# Designing a minibinder for bacterial AP-4-A phosphorylase

Target sequence: MNQRPLWAPWRIEYIRGSREEECFICRVLESPPEKSREDLVLFRGEHAMIMLNRFPYNSGHLLVAPRRHVAGYEELDAAEHAEISSLSARAIRILRDVMYPDGFNVGFNLGAAGGAGLESHIHQHIVPRWTGDTNFMPVLGDTRVVPEALESTYDVLKPRFG

Starting binder: MERPRIKQEGEAWRDGDRLAVFVPHEDRILRFVFRRQADGSYRPESVRVPKGEVPADARLNREGDRIIVDAEIPAEDLR

Folding the sequences together gives this model.
Amino acid sequence: MNQRPLWAPWRIEYIRGSREEECFICRVLESPPEKSREDLVLFRGEHAMIMLNRFPYNSGHLLVAPRRHVAGYEELDAAEHAEISSLSARAIRILRDVMYPDGFNVGFNLGAAGGAGLESHIHQHIVPRWTGDTNFMPVLGDTRVVPEALESTYDVLKPRFG
Amino acid sequence: MERPRIKQEGEAWRDGDRLAVFVPHEDRILRFVFRRQADGSYRPESVRVPKGEVPADARLNREGDRIIVDAEIPAEDLR
């Protein structure tokens, strides 16, 4: 369709999508704290944050990301690595206590070839799993708005994060 | 014998004829598993509670776009 950016404002946004203003993580970090429920932000740390994924592969799917807009795992500094690791451990403990999963998938998808949906702002996925899980698909329709059930999940998790 | 009744909207995930419905209840999220029958109805199989997977005494209802679980769970299973 549009192989040249002249007629595609989204093409400009794609190029600028590497920039903080078009990054959904940066956008929710810039939002006032009273919008945390709407933005699904569970915890704001000094160097990193935790949020509930709006489009989860399984219920309880969390994202842990640095506050700084960086794309590469190798670009994270020691304080960021330490806090992402400690917040991830805390998130796993909370998910175990709340949902009783049998296991987790924990990891980063780096770059489009690595499966990243947002390449410009690195984020760690934490996905709880139950024995017998295969390719469960959500039954929430095609809408990208936050359903009431996802907000209820947020409400159970939020107090555990303080 | 205490069997609190839970009637709550949940998040639903489908894999073939299995449906996992995650129901917020108090400070927990309970995972119910149902199996879709040939007639389109859902038979309850299990619920995940602190001690593990136990048989579920539950029904699945749909109210518009919402999926509602209506269940009775022994209080001891929730501890």

All structures here are generated by a model, and the effects on binding are predicted from them, not measured.

## Candidate 1

Binder Arg48 touches target Tyr100 and Trp130 and forms a salt bridge with Asp102. How does p.Arg48Trp compare with the reference, the best binder so far?

Predicted affinity is essentially unchanged, so the starting design remains the reference. Tryptophan leaves Tyr100 but packs on Trp130 and hydrogen-bonds to Asp102, suggesting that the charge is dispensable.

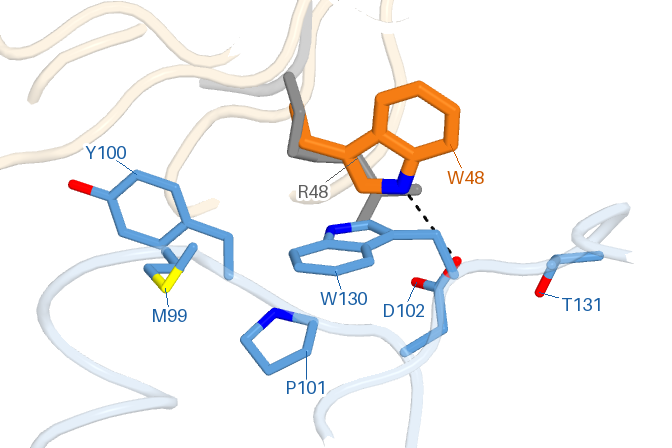
Edit p.Arg48Trp near Tyr100, Asp102 and Trp130, with the old side chain gray, the new one orange and target residues blue. Dashes in these pictures mark polar contacts in a single prediction; the description keeps to bonds found in a majority of the models.

## Candidate 2

Binder Trp13 lies against target loop residues Pro56 to Ser59 and Phe136 to Pro138. What does p.Trp13Glu do?

Predicted affinity falls sharply. Glutamate packs only on Asn58, and its hydrogen bond to the Ser59 backbone probably cannot replace the ring's broad coverage.

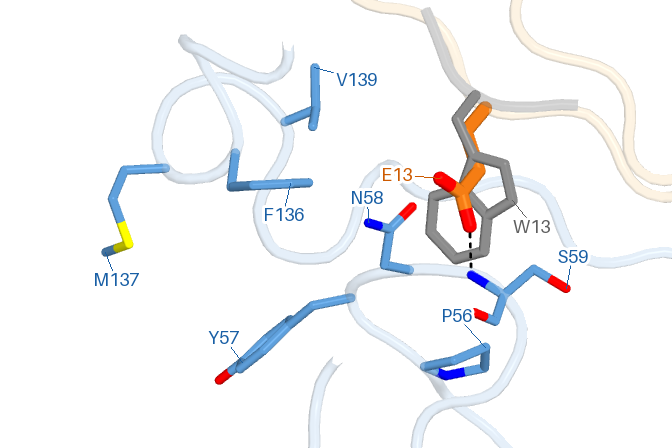
Edit p.Trp13Glu near target Pro56 to Ser59 and Phe136.

## Candidate 3

How does p.Trp13Lys fare between the same target loops?

The predicted effect is negative. Lysine reaches Tyr57 and hydrogen-bonds to Asn58 but leaves most of the patch uncovered. With either charge, the missing ring seems to be the problem.

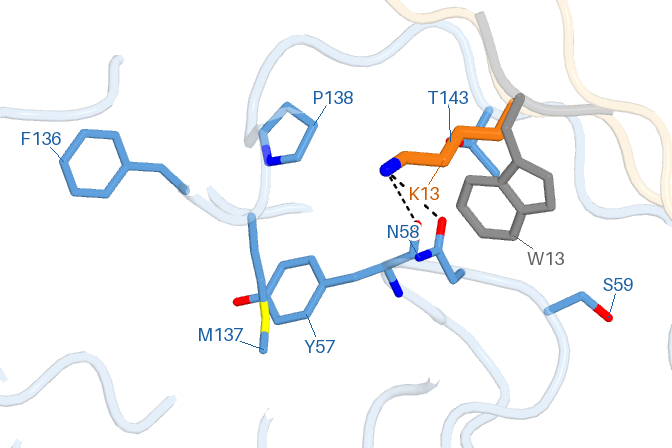
Edit p.Trp13Lys near target Tyr57, Asn58 and Phe136.

## Candidate 4

Binder Glu26 grazes target Val156, Asp27 pairs with target Arg160, and Arg31 contacts target Trp130 and Asp133. What follows from combining p.Glu26Arg, p.Asp27Tyr and p.Arg31Gly?

Predicted affinity falls steeply. Arg26 remains peripheral, Tyr27 keeps only a backbone hydrogen bond to Arg160, and Gly31 makes no lasting contact. The lost salt bridges to Arg160 and Asp133 are plausible causes, though the edits cannot be separated.

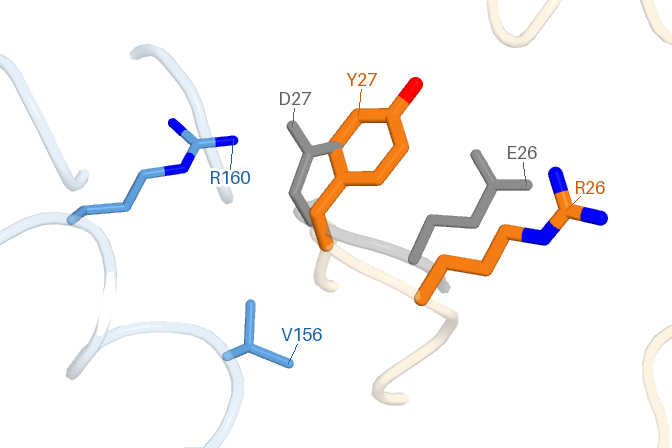
Edits p.Asp27Tyr and p.Glu26Arg near target Val156 and Arg160.

## Candidate 5

Binder Ala20, on the third strand, has no stable contact with the target. What does p.Ala20Gln change?

The predicted effect is neutral. Glutamine hydrogen-bonds to target Asn58 and packs on Phe136, but the cost of shedding water from its amide may offset these gains.

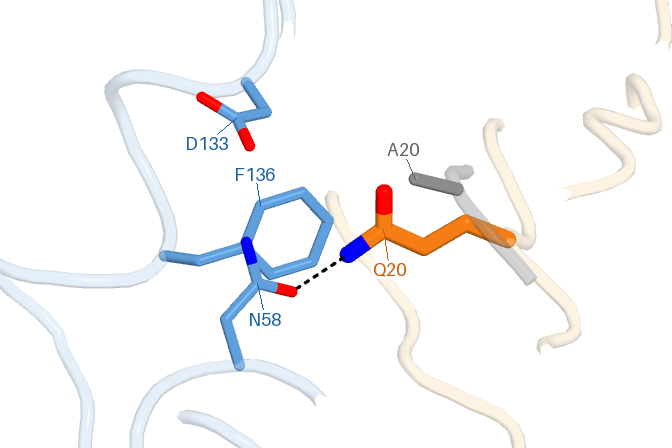
Edit p.Ala20Gln near target Asn58, Asp133 and Phe136.

## Candidate 6

Binder Glu11 hydrogen-bonds to target Ser59 and Thr153, Arg18 bonds to the target's Gly132 backbone, and Leu19 brushes target Val139. How do p.Glu11Arg, p.Arg18Asn and p.Leu19Ala fare together?

Predicted affinity falls. Arg11 packs on target Val145 and Ala149, Asn18 loses contact, and Ala19 meets target Leu140. The vanished hydrogen bonds may explain the decline, but no single edit can be blamed.

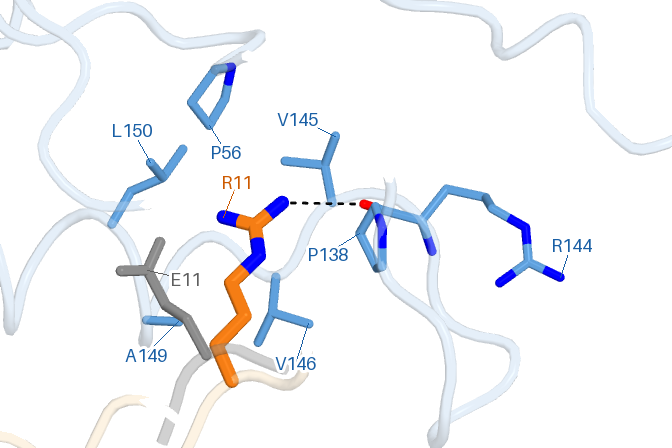
Edit p.Glu11Arg near target Val145, Ala149 and Leu150.

## Candidate 7

Binder Trp13 spans the target's Pro56 and Phe136 loops. What happens with the nonpolar edit p.Trp13Leu?

The predicted effect is negative. Leucine touches only target Asn58, so hydrophobicity alone seems insufficient without a wide, flat ring.

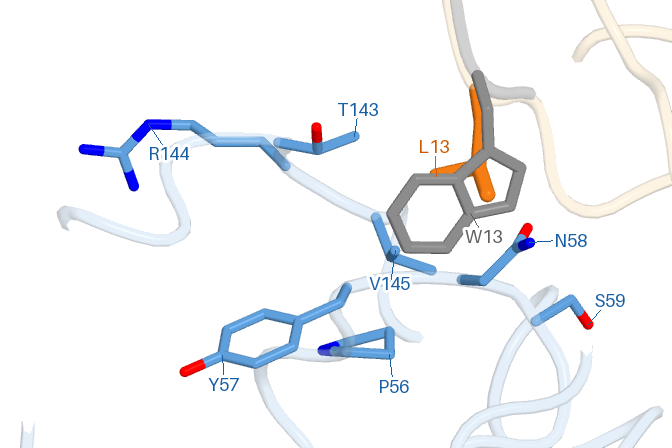
Edit p.Trp13Leu near target Pro56 to Ser59.

## Candidate 8

Binder Glu26 sits in a loop, barely reaching target Val156. What does the charge reversal p.Glu26Lys do?

Predicted affinity holds steady. Lysine is equally remote, which probably makes its charge unimportant.

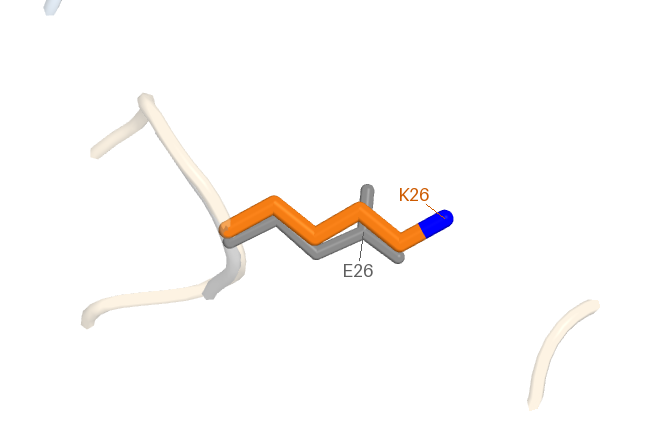
Edit p.Glu26Lys, with no target residue close enough to draw.

## Candidate 9

Binder Ala12, on the second strand, packs on target Val139 and pairs with it backbone to backbone. What is the effect of p.Ala12Lys?

Predicted affinity falls a long way. The binder adopts a different pose, in which Lys12 has no stable target contact. A long, charged side chain may not fit where the backbones meet.

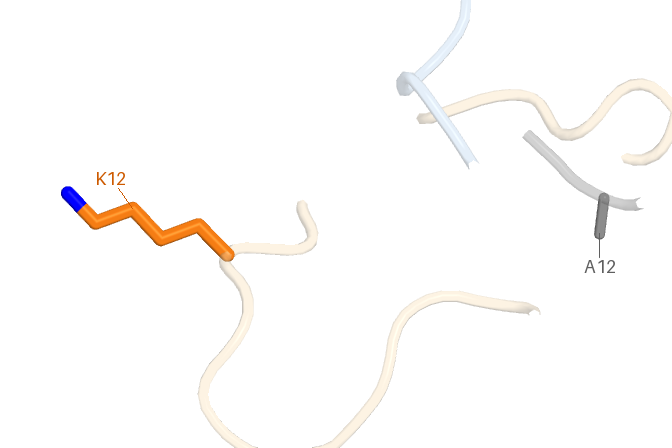
Edit p.Ala12Lys, with the old binder overlaid on the new pose and no target residue close enough to draw.

## Candidate 10

Binder Glu9, on the first strand, lies near Glu148 on a target helix. How does p.Glu9Ile fare?

Predicted affinity rises, and this candidate becomes the reference. Isoleucine packs on Glu148, which also gains a salt bridge with binder Arg66. Relieving repulsion between the glutamates is a likely reason.

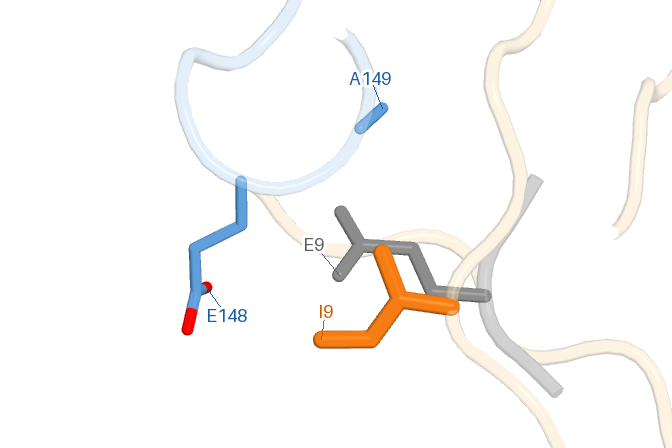
Edit p.Glu9Ile near target Glu148 and Ala149.

## Candidate 11

Binder Arg62, on the seventh strand, skims target Val139 and Leu140. What comes of p.Arg62Val?

The predicted effect is positive, and the edit joins the reference. Valine only grazes target Arg144, while binder Ala12 loses its pairing with Val139. The target loop appears to shift, but these contacts do not explain the gain.

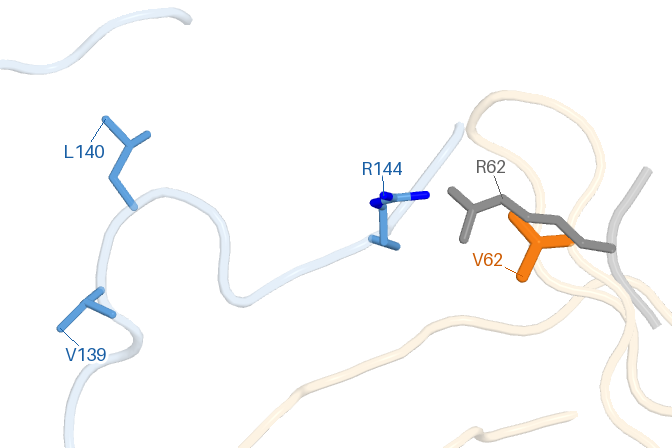
Edit p.Arg62Val near target Val139, Leu140 and Arg144.

## Candidate 12

Binder Glu11 still hydrogen-bonds to target Ser59 and Thr153. What does p.Glu11Arg do alone?

There is a large fall in predicted affinity. Arginine packs on target Pro56, Ala149 and Leu150 but makes neither bond. The two hydroxyls probably favor a compact acceptor, consistent with candidate 6.

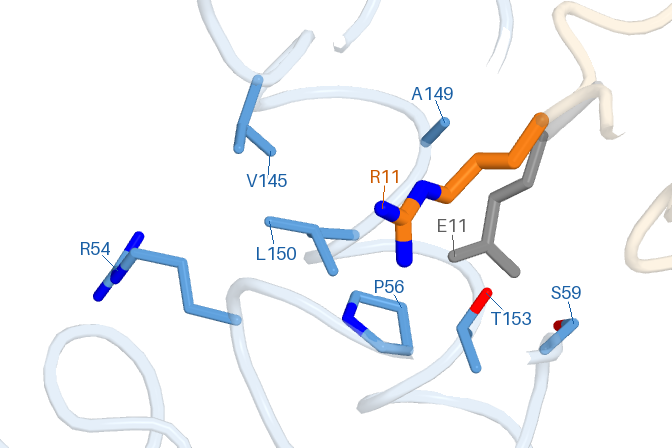
Edit p.Glu11Arg near target Pro56, Ser59 and Thr153.

## Candidate 13

Binder Trp13 now covers target Pro56 to Ser59, Pro138, Thr143 and Val145. Binder Arg14 has a backbone bond and a salt bridge to target Asp142, and binder Asp65 touches target Val146. What do p.Trp13Phe, p.Arg14Leu and p.Asp65Glu do together?

Predicted affinity rises, and all three edits enter the reference. Phe13 retains most of the packing, Leu14 keeps the backbone bond without the salt bridge, and Glu65 barely touches the target. Keeping an aromatic ring probably preserves the fit, but which edit brings the gain is unresolved.

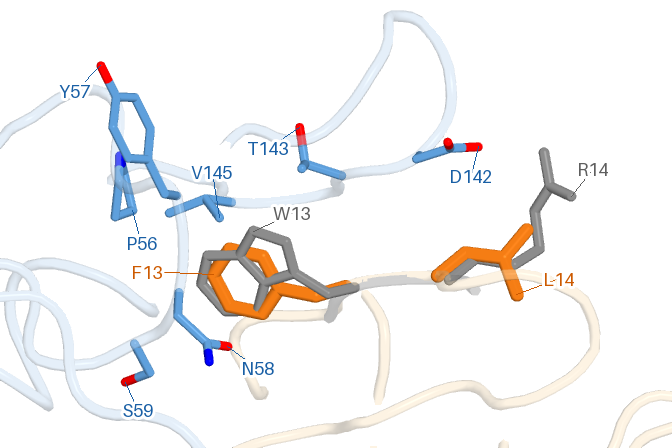
Edits p.Trp13Phe and p.Arg14Leu near target Tyr57, Asp142 and Val145.

## Candidate 14

Binder Arg18 hydrogen-bonds to the backbone of target Thr131 and Gly132 and pairs with Asp133. How does p.Arg18Pro compare?

Its predicted effect is negative. Proline barely reaches Gly132, and binder Arg31 also loses its salt bridge to Asp133. Proline cannot donate hydrogen bonds and may distort the strand.

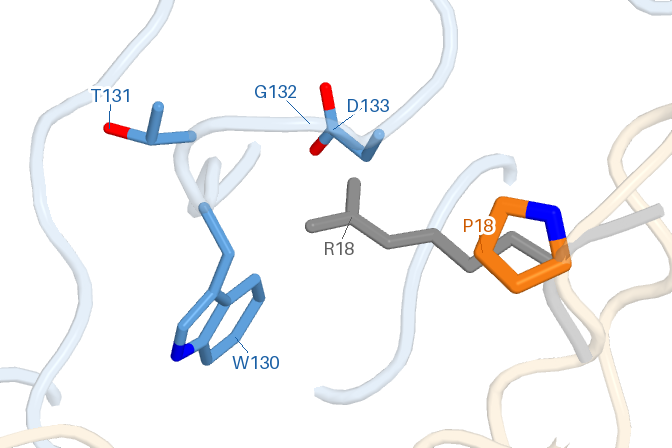
Edit p.Arg18Pro near target Thr131, Gly132 and Asp133.

## Candidate 15

Binder Ile9 packs on target Glu148, Phe13 covers the target's Pro56 loop, and Glu65 grazes target Arg144 and Val146. What results from p.Ile9Val, p.Phe13Lys and p.Glu65Asp?

Predicted affinity falls heavily. Val9 still touches Glu148 and Asp65 gains a backbone bond to Arg144, while Lys13 trades packing for hydrogen bonds to target Tyr57 and Asn58. Candidate 3 makes the lost ring the leading suspect, though the other edits may contribute.

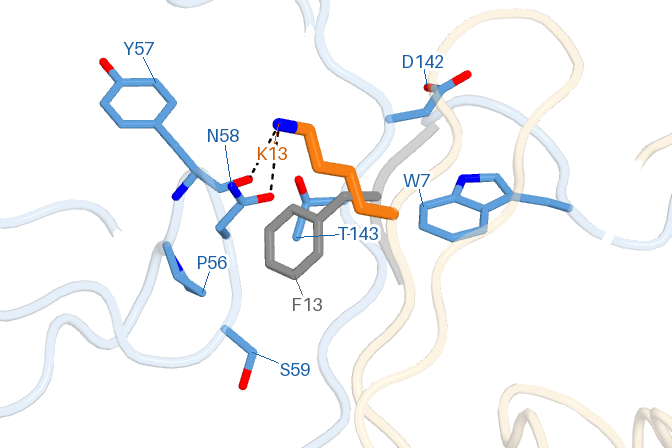
Edit p.Phe13Lys near target Pro56, Tyr57 and Asn58.

## Candidate 16

Binder Arg18 contacts target Thr131 to Asp133. What does p.Arg18Gln do there?

Predicted affinity stays about level, leaving the reference in place. Glutamine hydrogen-bonds to Asp133. A donor that reaches this loop seems sufficient, which fits the lost contact of the shorter asparagine and the result with proline.

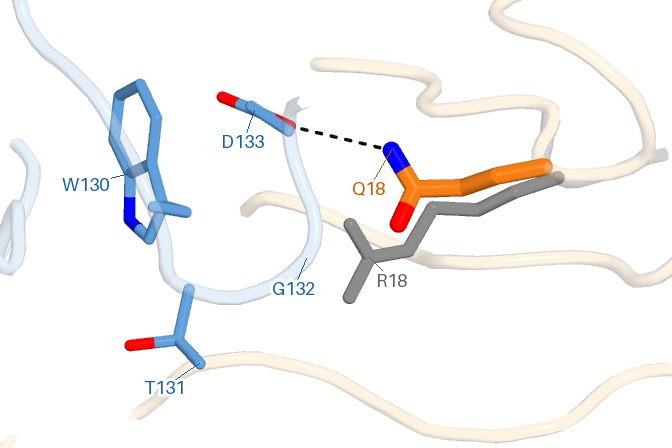
Edit p.Arg18Gln near target Thr131, Gly132 and Asp133.

## The resulting binder

Candidate 13 is the overall best, carrying p.Glu9Ile, p.Trp13Phe, p.Arg14Leu, p.Arg62Val and p.Asp65Glu. Its predicted affinity rises far above that of the starting design, and its interface is modelled with confidence.

Final binder: MERPRIKQIGEAFLDGDRLAVFVPHEDRILRFVFRRQADGSYRPESVRVPKGEVPADARLNVEGERIIVDAEIPAEDLR

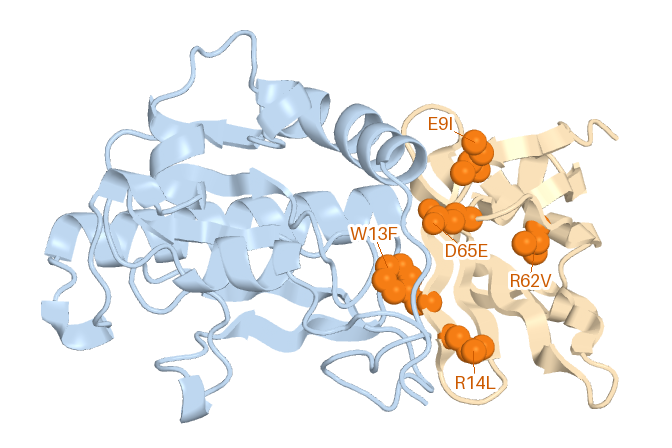
The final complex, with the target pale blue, the binder pale orange and side chains that differ from the start as orange spheres.

## What this target wants

The predictions favor a binder whose second strand carries much of the interface. Position 11 suits a glutamate that accepts hydrogen bonds from target Ser59 and Thr153, and position 13 an aromatic ring over target Pro56 to Ser59. Alanine at 12 and leucine at 14 pair through their backbones with target Arg144 and Asp142.

Nearby, the predictions favor a nonpolar residue at binder position 9 beside target Glu148, a long hydrogen-bond donor at 18, and valine over arginine at 62. Binder Asp27 and Arg31 seem worth keeping for their salt bridges, although they were changed only together. Binder Phe22 and Ile29 pack around target Met99, but remain untested. Positions 20, 26 and 48 each tolerate the single edit tried.

The predictions disfavor an acid at binder position 9, arginine at 11, lysine at 12, a nonaromatic side chain at 13 and proline at 18.